Q: The target is 4a-hydroxytetrahydrobiopterin dehydratase from Sphingomonas.

Target sequence: MDIPDGWAASADGKAIDKSFAFADFSEAFGFLTRVAMHAEKIDHHPEFTSVWNKVDFRLTSHDASGVTDRDAALARAIDKLAGQ

Starting nanobody, numbered sequentially along the chain: EVQLVESGGGLVQPGGSLRLSCAASGFTVRLWTIAWFRQAPGKEREGVSGIDIGRGSTYYADSVKGRFTISSDNAKNTVYLQMNSLRPEDTAVYYCAREYLFARNFGDESEYRYWGKGTLVTVSS

A model of the two together, with the target as the first chain:
Amino acid sequence: MDIPDGWAASADGKAIDKSFAFADFSEAFGFLTRVAMHAEKIDHHPEFTSVWNKVDFRLTSHDASGVTDRDAALARAIDKLAGQ
Amino acid sequence: EVQLVESGGGLVQPGGSLRLSCAASGFTVRLWTIAWFRQAPGKEREGVSGIDIGRGSTYYADSVKGRFTISSDNAKNTVYLQMNSLRPEDTAVYYCAREYLFARNFGDESEYRYWGKGTLVTVSS
Repeated sequence: MDIPDGWAASADGKAIDKSFAFADFSEAFGFLTRVAMHAEKIDHHPEFTSVWNKVDFRLTSHDASGVTDRDAALARAIDKLAGQ
Repeated sequence: EVQLVESGGGLVQPGGSLRLSCAASGFTVRLWTIAWFRQAPGKEREGVSGIDIGRGSTYYADSVKGRFTISSDNAKNTVYLQMNSLRPEDTAVYYCAREYLFARNFGDESEYRYWGKGTLVTVSS
């Protein structure tokens, strides 16, 4: 399992987290919307917090009580969407 | 990876000036709240100043208002603390920090996730 750069393990090791910042709320919400559409397509969904221009993600696999390759894949997709 | 590196500390006489720098990498300083904290020997770490360009906000502790000025150079991804009229009680290790997600009290250290290693400022005759 290969966790992308910038994602940090939670204290209990059961999740990975990363925060993103954008120019304004519109950009952050647009980004979050694109993540949501991708998450629905692959049937794997993040926890997230959205405050103005910032979005924080927490990725975990409930059925495995921890981080799996599905979380790593979603993390890579989120990073790609943030860079577009 | 998110990194903050302080510099510019040193020994200075009372009434003197120093400019501290906080060079950031792994994030854009313009998009995040950055704050300076300090810890004197035997004392709790305390907030000194903070800046959030996006919110158009600055913060100064009462003890430094009028003497310290926080600013940023977004092109260099660096935040500065200009410290004028320094006093012996300003002697401390100075740290810069970046907010966890959205700091509501710029002087509250629990709002900050990433911290530099600090730079020592000594104000002594």

A: All structures and binding outcomes here are computed predictions, not measurements.

Q: Assume L31->F is introduced in the binder's CDR1. Is binding predicted to drop?

A: Yes, it is predicted to drop. L31 rests against the target's A21 and makes a backbone hydrogen bond to the target's K54. With phenylalanine, the binder has no reliable placement. The ring may be too bulky here, but there are no new contacts to confirm that. The starting design remains the template for the next mutation.

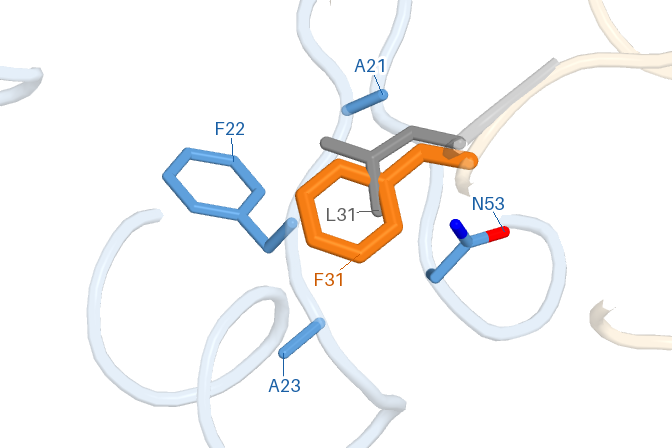
L31->F near the target's A21, F22, A23 and N53, with the old side chain gray, the new one orange and target residues blue. Dashes in these pictures mark polar contacts in a single prediction; only those that persist from model to model count as bonds in the text.

Q: Is the L31->D/Y100->N variant worse at binding than the template?

A: Yes, it is predicted to be worse, and its position on the target is uncertain. Aspartate puts a charge where leucine meets the target's nonpolar A21, which could be costly. Y100, in CDR3, only grazes the target's S19 and D56. Neither mutation can be blamed separately.

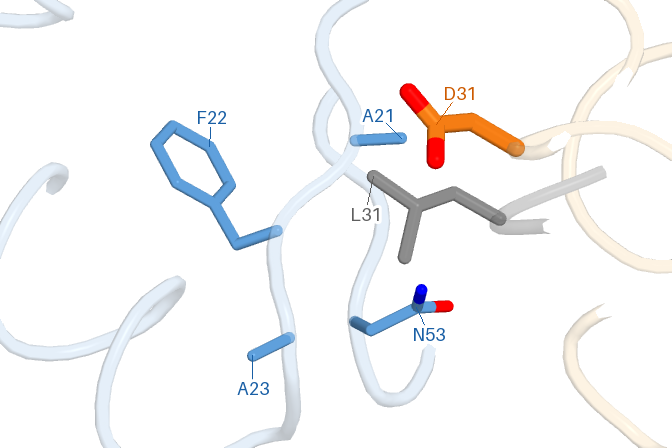
L31->D beside the target's A21, F22, A23 and N53.

Q: Does L31->F/L101->H make this a better or a worse binder?

A: A worse one, by prediction. L101 in CDR3 lies against the target's T49, K54 and D56, and the variant has no dependable bound structure. Since L31->F is unfavorable alone, this says little about histidine.

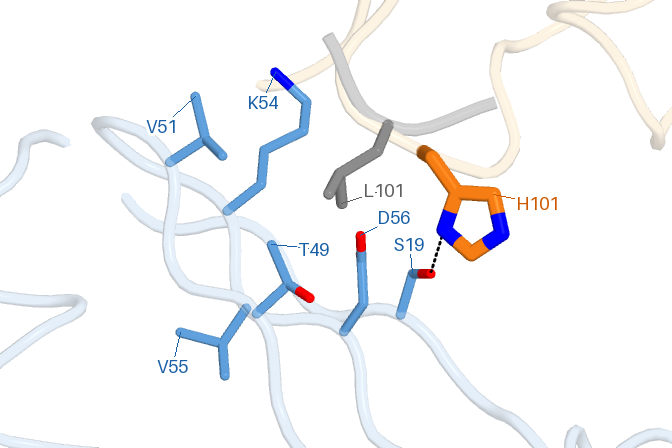
L101->H among the target's S19, T49, V51, K54 and D56.

Q: Imagine a version that differs only by G54->I/Y100->R. How would its affinity compare?

A: Its predicted affinity is higher. The binder's G54, in CDR2, hardly reaches the target's W52, whereas isoleucine sits against both W52 and A23. R100 only brushes the target's S19, much as tyrosine does. The added hydrophobic contact is a plausible explanation, though the mutations are not tested apart. Both enter the template.

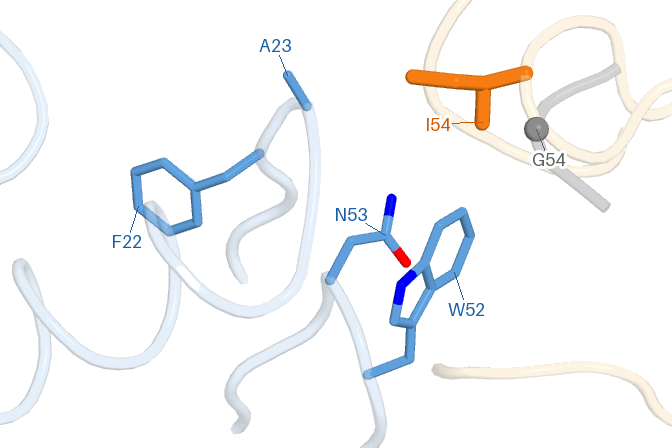
G54->I next to the target's A23 and W52.

Q: Is the L31->F/W32->Y variant a poorer binder than the template?

A: Yes, it is predicted to be far poorer, with no trustworthy placement. W32 in CDR1 spreads over the target's S19, F20, A21 and K54. Tyrosine's smaller ring may cover that patch less well, but the unfavorable L31->F is present too.

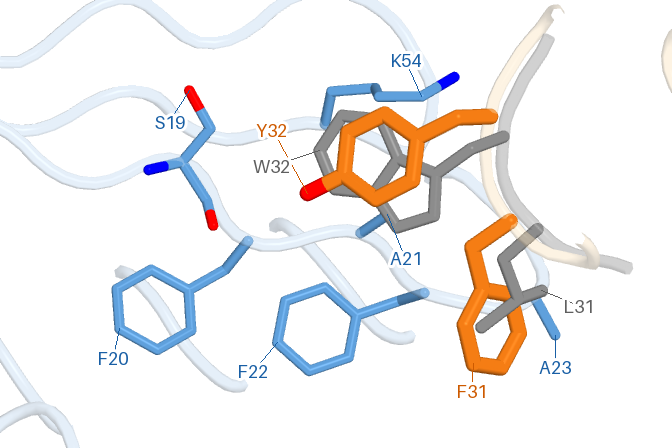
L31->F/W32->Y along the target's S19, F20, A21 and K54.

Q: Suppose F102->T/R104->K is introduced in CDR3. Is binding predicted to drop?

A: Yes, sharply. F102 touches the target's V51 and W52, while threonine keeps only V51. R104's faint contact with V51 disappears with lysine. The binder's R100 gains a salt bridge to the target's D56, but that does not compensate. Losing the aromatic ring probably matters, although lysine may share the cost.

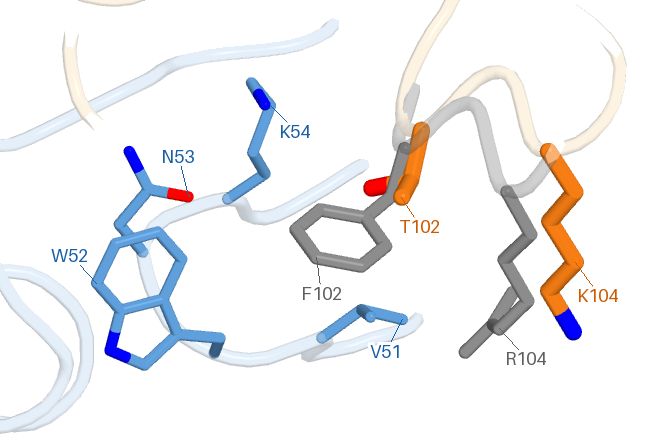
F102->T/R104->K near the target's V51 and W52.

Q: Is L31->D/R113->F worse at binding than the template?

A: Yes, far worse in the prediction, and the binder cannot be placed with confidence. R113, in CDR3, has no lasting target contact in this template. Aspartate again replaces the leucine beside the target's A21, making it a suspect, but it is never tested alone.

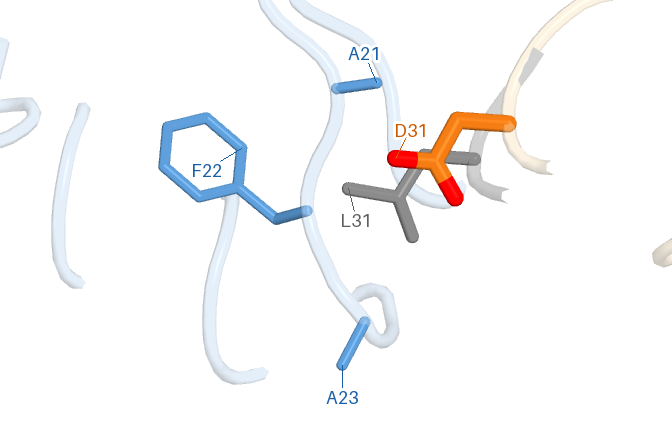
L31->D beside the target's A21, F22 and A23.

Q: Would R55->W/R104->L give a better or a worse binder?

A: A much worse one is predicted. R55 in CDR2 leans on the target's W52, and R104 skims the target's V51. Hydrophobic replacements might seem to suit those neighbors, yet no reliable complex emerges, so the contacts cannot explain the result.

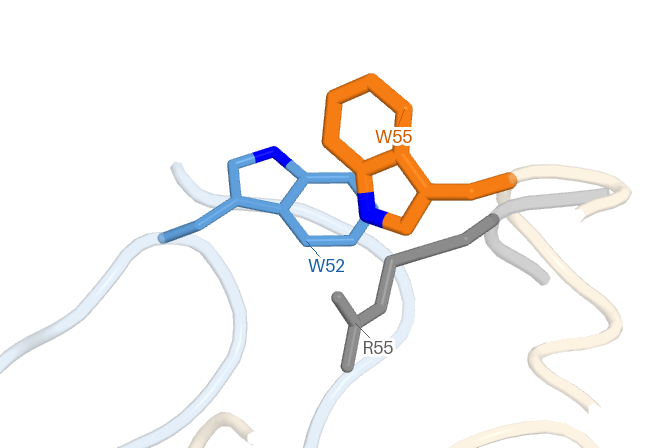
R55->W next to the target's W52.

Q: Picture the template with only T28->D/L101->F changed. How would its affinity compare?

A: Its predicted affinity is much higher. F101 keeps leucine's contacts with the target's T49, K54 and D56 and extends to S19, V51 and V55. A broad, flat ring appears to suit this face of the target's strands.

The binder's R100 and R113 also gain salt bridges to the target's D56 and D17, respectively, while F102 loses touch with the target's W52. Position 28, in CDR1, makes no stable target contact before or after. Both mutations join the template.

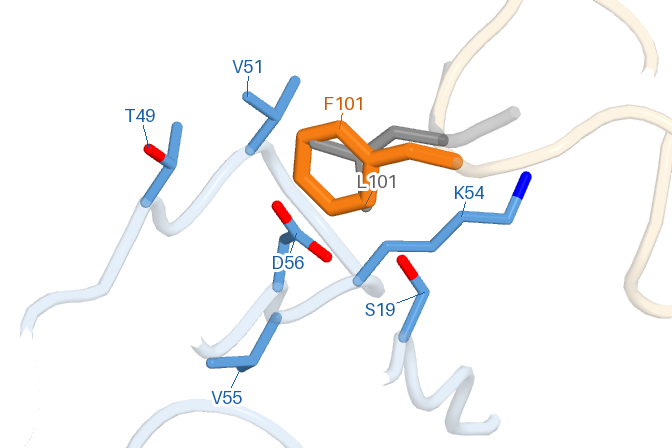
L101->F against the target's S19, T49, V51, K54, V55 and D56.

Q: Is R100->K/F101->T a poorer binder than the template?

A: Yes, it is predicted to be much poorer. Threonine retains only the target's D56 from the ring's broad footprint. R100 has a salt bridge to D56 and a backbone hydrogen bond to the target's S19, whereas lysine merely grazes S19. The binder's R113 also loses its bridge. Keeping a positive charge at position 100 is apparently not enough when the neighboring ring goes too.

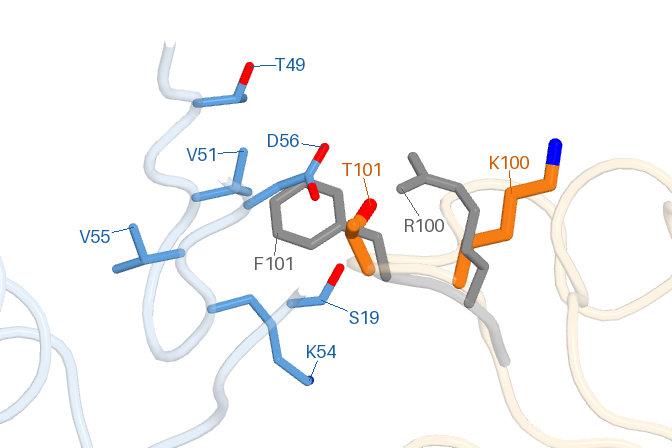
R100->K/F101->T facing the target's S19, T49, V51, K54 and D56.

Q: Assume F101->L is introduced alone. Is binding predicted to drop?

A: Yes, steeply. Leucine gives up the target's S19, V51 and V55, and the binder also loses R100's backbone hydrogen bond and R113's salt bridge. Because D28 is still present, this isolates the value of phenylalanine. The ring seems both to cover the surface and to help position the rest of CDR3.

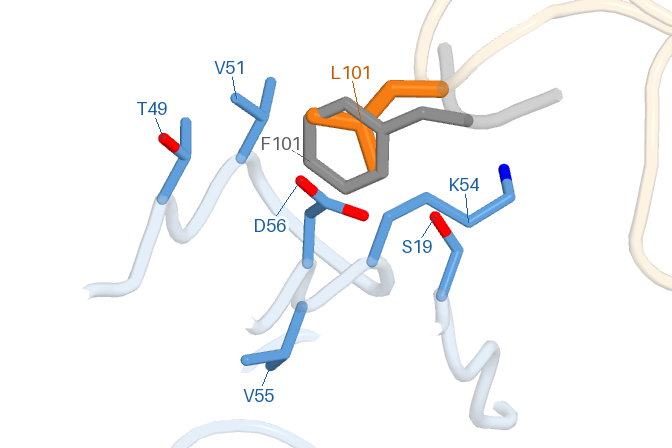
F101->L over the target's S19, T49, V51, K54, V55 and D56.

Q: Is the F102->Y variant worse at binding than the template?

A: No, it is predicted to be better. Either ring rests on the target's V51, and the added hydroxyl has no evident partner. Elsewhere, the binder's R100 gains a salt bridge to the target's D17, while R55 leaves the target's W52. The benefit may come indirectly from a small shift of the loop. Y102 is carried into the template.

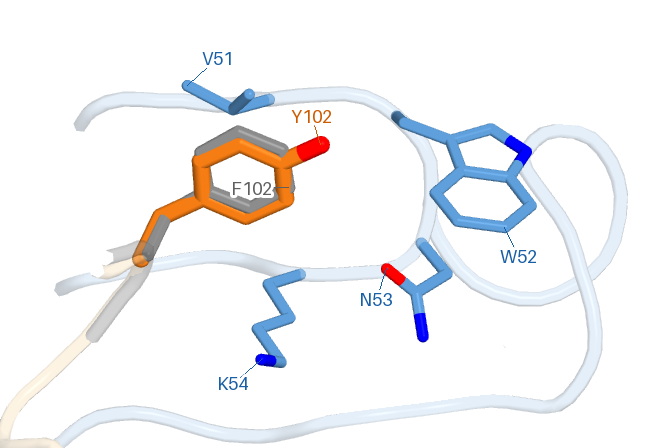
F102->Y near the target's V51, W52 and K54.

Q: Does L31->I turn this into a better or a worse binder?

A: A worse binder, according to the prediction. Isoleucine still touches the target's A21, but the backbone hydrogen bond to the target's K54 disappears, as does one from the binder's F101 to K54. Isoleucine branches closer to the backbone than leucine, which may disturb the fit despite their equal size.

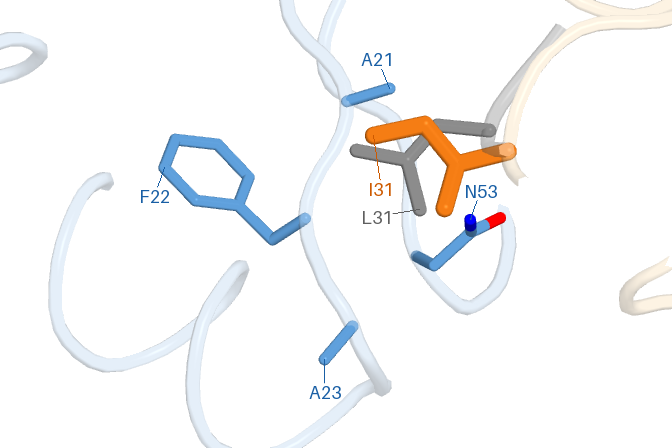
L31->I beside the target's A21, F22, A23 and N53.

Q: Imagine a version differing only by F101->Y/Y102->R. How would its affinity compare?

A: Lower affinity is predicted. Y101 adds a hydrogen bond to the backbone of the target's T49 but loses the target's V51. R102 keeps V51 and also meets K54, bringing a positive side chain toward the target's lysine. The binder's I54 slips off the target's A23. The new hydrogen bond does not appear to offset these changes, though the mutations' shares are unknown.

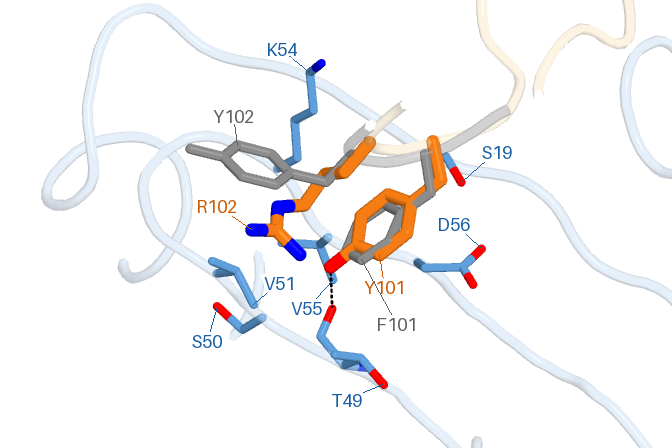
F101->Y/Y102->R among the target's T49, S50, V51 and K54.

Q: Is L31->I/F101->L a poorer binder than the template?

A: Yes, far poorer by prediction, in keeping with each mutation's separate effect. I31 keeps its backbone hydrogen bond this time but loses the target's A21. L101 loses the target's S19 and V51 and its backbone bond to K54. The binder's R113 picks up bonds to the target's S19 and D56, but R100 loses its bridge to the target's D17.

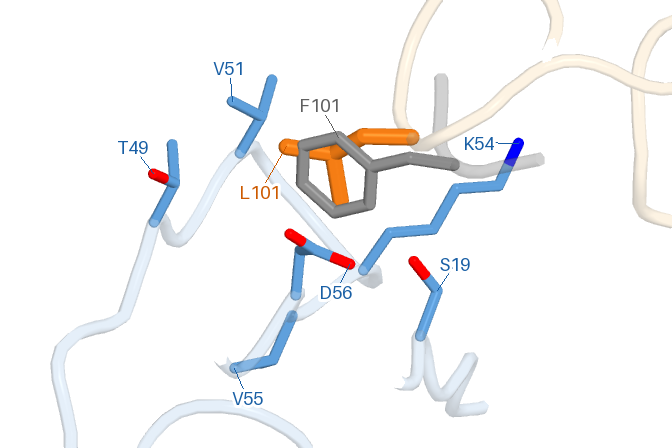
F101->L facing the target's S19, T49, V51, K54, V55 and D56.

Q: Suppose R113->A is introduced. Is binding predicted to drop?

A: Yes, a drop is predicted. Alanine cannot make R113's salt bridge to the target's D17. The binder's R100 also loses its bridges to the target's D17 and D56 and its backbone bond to S19. This suggests that the arginines work as a network, with R113 helping to hold R100 in place.

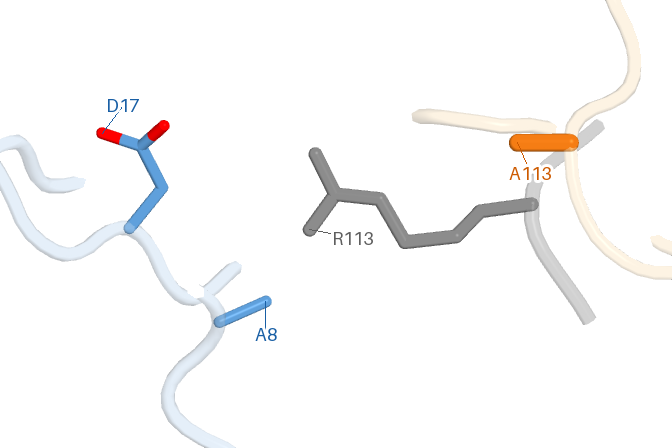
R113->A near the target's A8 and D17.

Q: Is L31->I/Y102->V worse at binding than the template?

A: Yes, it is predicted to be much worse. I31 touches the target's A21 and F22 but lacks the backbone bond to K54. V102 contacts the target's V51 and K54, so touching more residues is no guarantee of a gain. The fall is larger than with L31->I alone, suggesting that valine is a poor substitute for the ring.

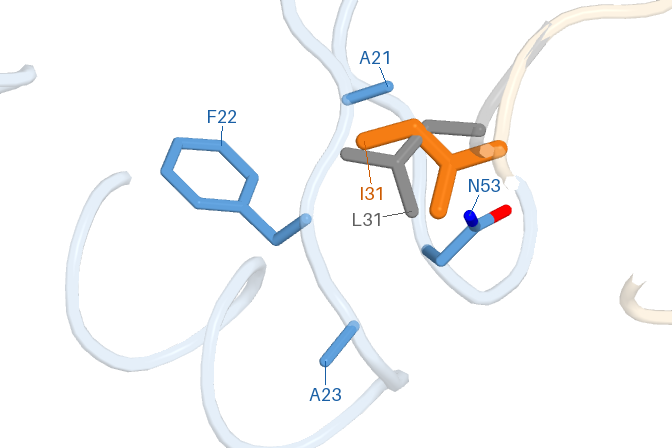
L31->I beside the target's A21, F22 and A23.

Q: Would R100->H/F101->W make a better or a worse binder?

A: A far worse one, in the model. Tryptophan keeps most of phenylalanine's contacts, missing the target's V55. Histidine, shorter than arginine and mostly neutral, loses the bridges to the target's D17 and D56 and only brushes S19. The binder's R113 bridge goes too. The lost charge pairing is a likely cause, but the larger ring may contribute.

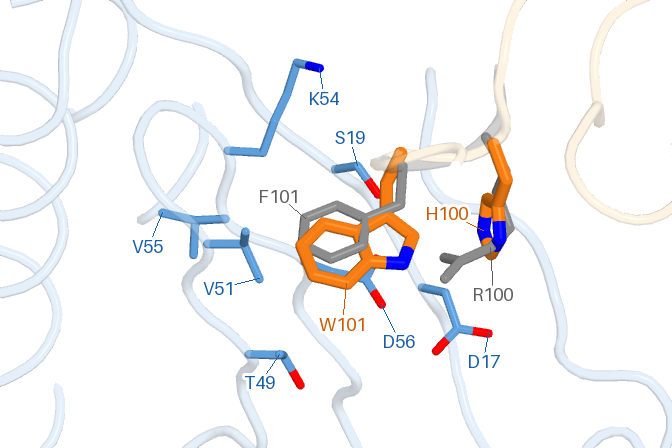
R100->H/F101->W among the target's D17, S19, V51, K54, V55 and D56.

Q: Consider a version differing only by F101->Q/R113->L. How would its affinity compare?

A: Its predicted affinity is much lower. Glutamine forms hydrogen bonds with the target's T49 but gives up S19 and V55. L113 has no lasting target contact, and the binder's R100 loses its salt bridges, as it does with R113->A. New polar bonds seem unable to replace the ring and the charge network together.

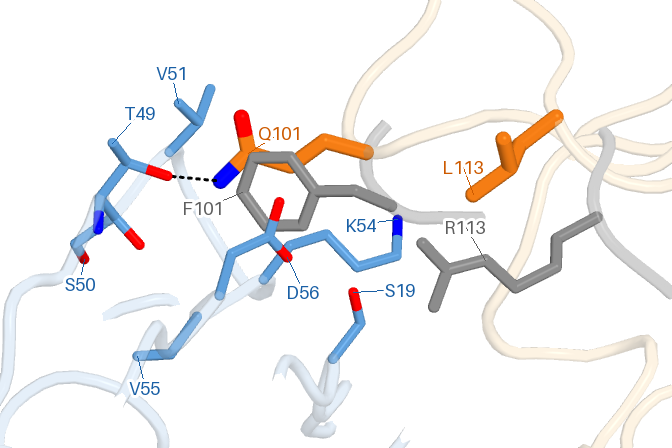
F101->Q/R113->L with the target's S19, T49, V51, K54 and D56.

Q: Which design is best overall?

A: The template from step 12, carrying T28->D/G54->I/Y100->R/L101->F/F102->Y. It is predicted to bind far better than the starting design, with a confidently modelled interface.

Final sequence: EVQLVESGGGLVQPGGSLRLSCAASGFDVRLWTIAWFRQAPGKEREGVSGIDIIRGSTYYADSVKGRFTISSDNAKNTVYLQMNSLRPEDTAVYYCARERFYARNFGDESEYRYWGKGTLVTVSS

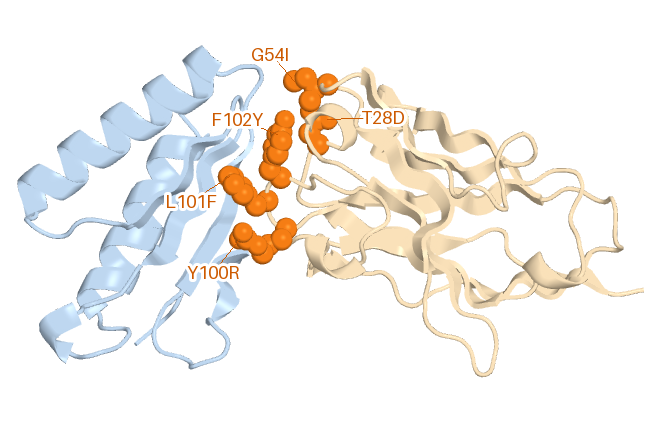
The final complex, with the target pale blue, the binder pale orange and side chains that differ from the start as orange spheres.

Q: What does this target want from a binder?

A: The predictions favor aromatic coverage of its strands, flanked by positive charges that reach its aspartates. Binder position 101 is central, with phenylalanine spanning the target's S19, T49, V51, K54, V55 and D56. At position 102, tyrosine is favored against the target's V51. The binder's R100 pairs with the target's D17 and D56, supported by R113 at D17.

In CDR1, the predictions favor keeping L31 against the target's A21, with W32 alongside. The binder's I54 adds hydrophobic contact with the target's A23 and W52, though its separate benefit is untested, as is that of D28. The binder's E99, never mutated, pairs with the target's K54.

They argue against replacing L31, even with isoleucine, against smaller or polar side chains at 101, and against removing the ring at 102 or the arginines at 100 and 113, though several of those changes appear only in pairs. Extra hydrogen bonds do not appear to repay the loss of those features.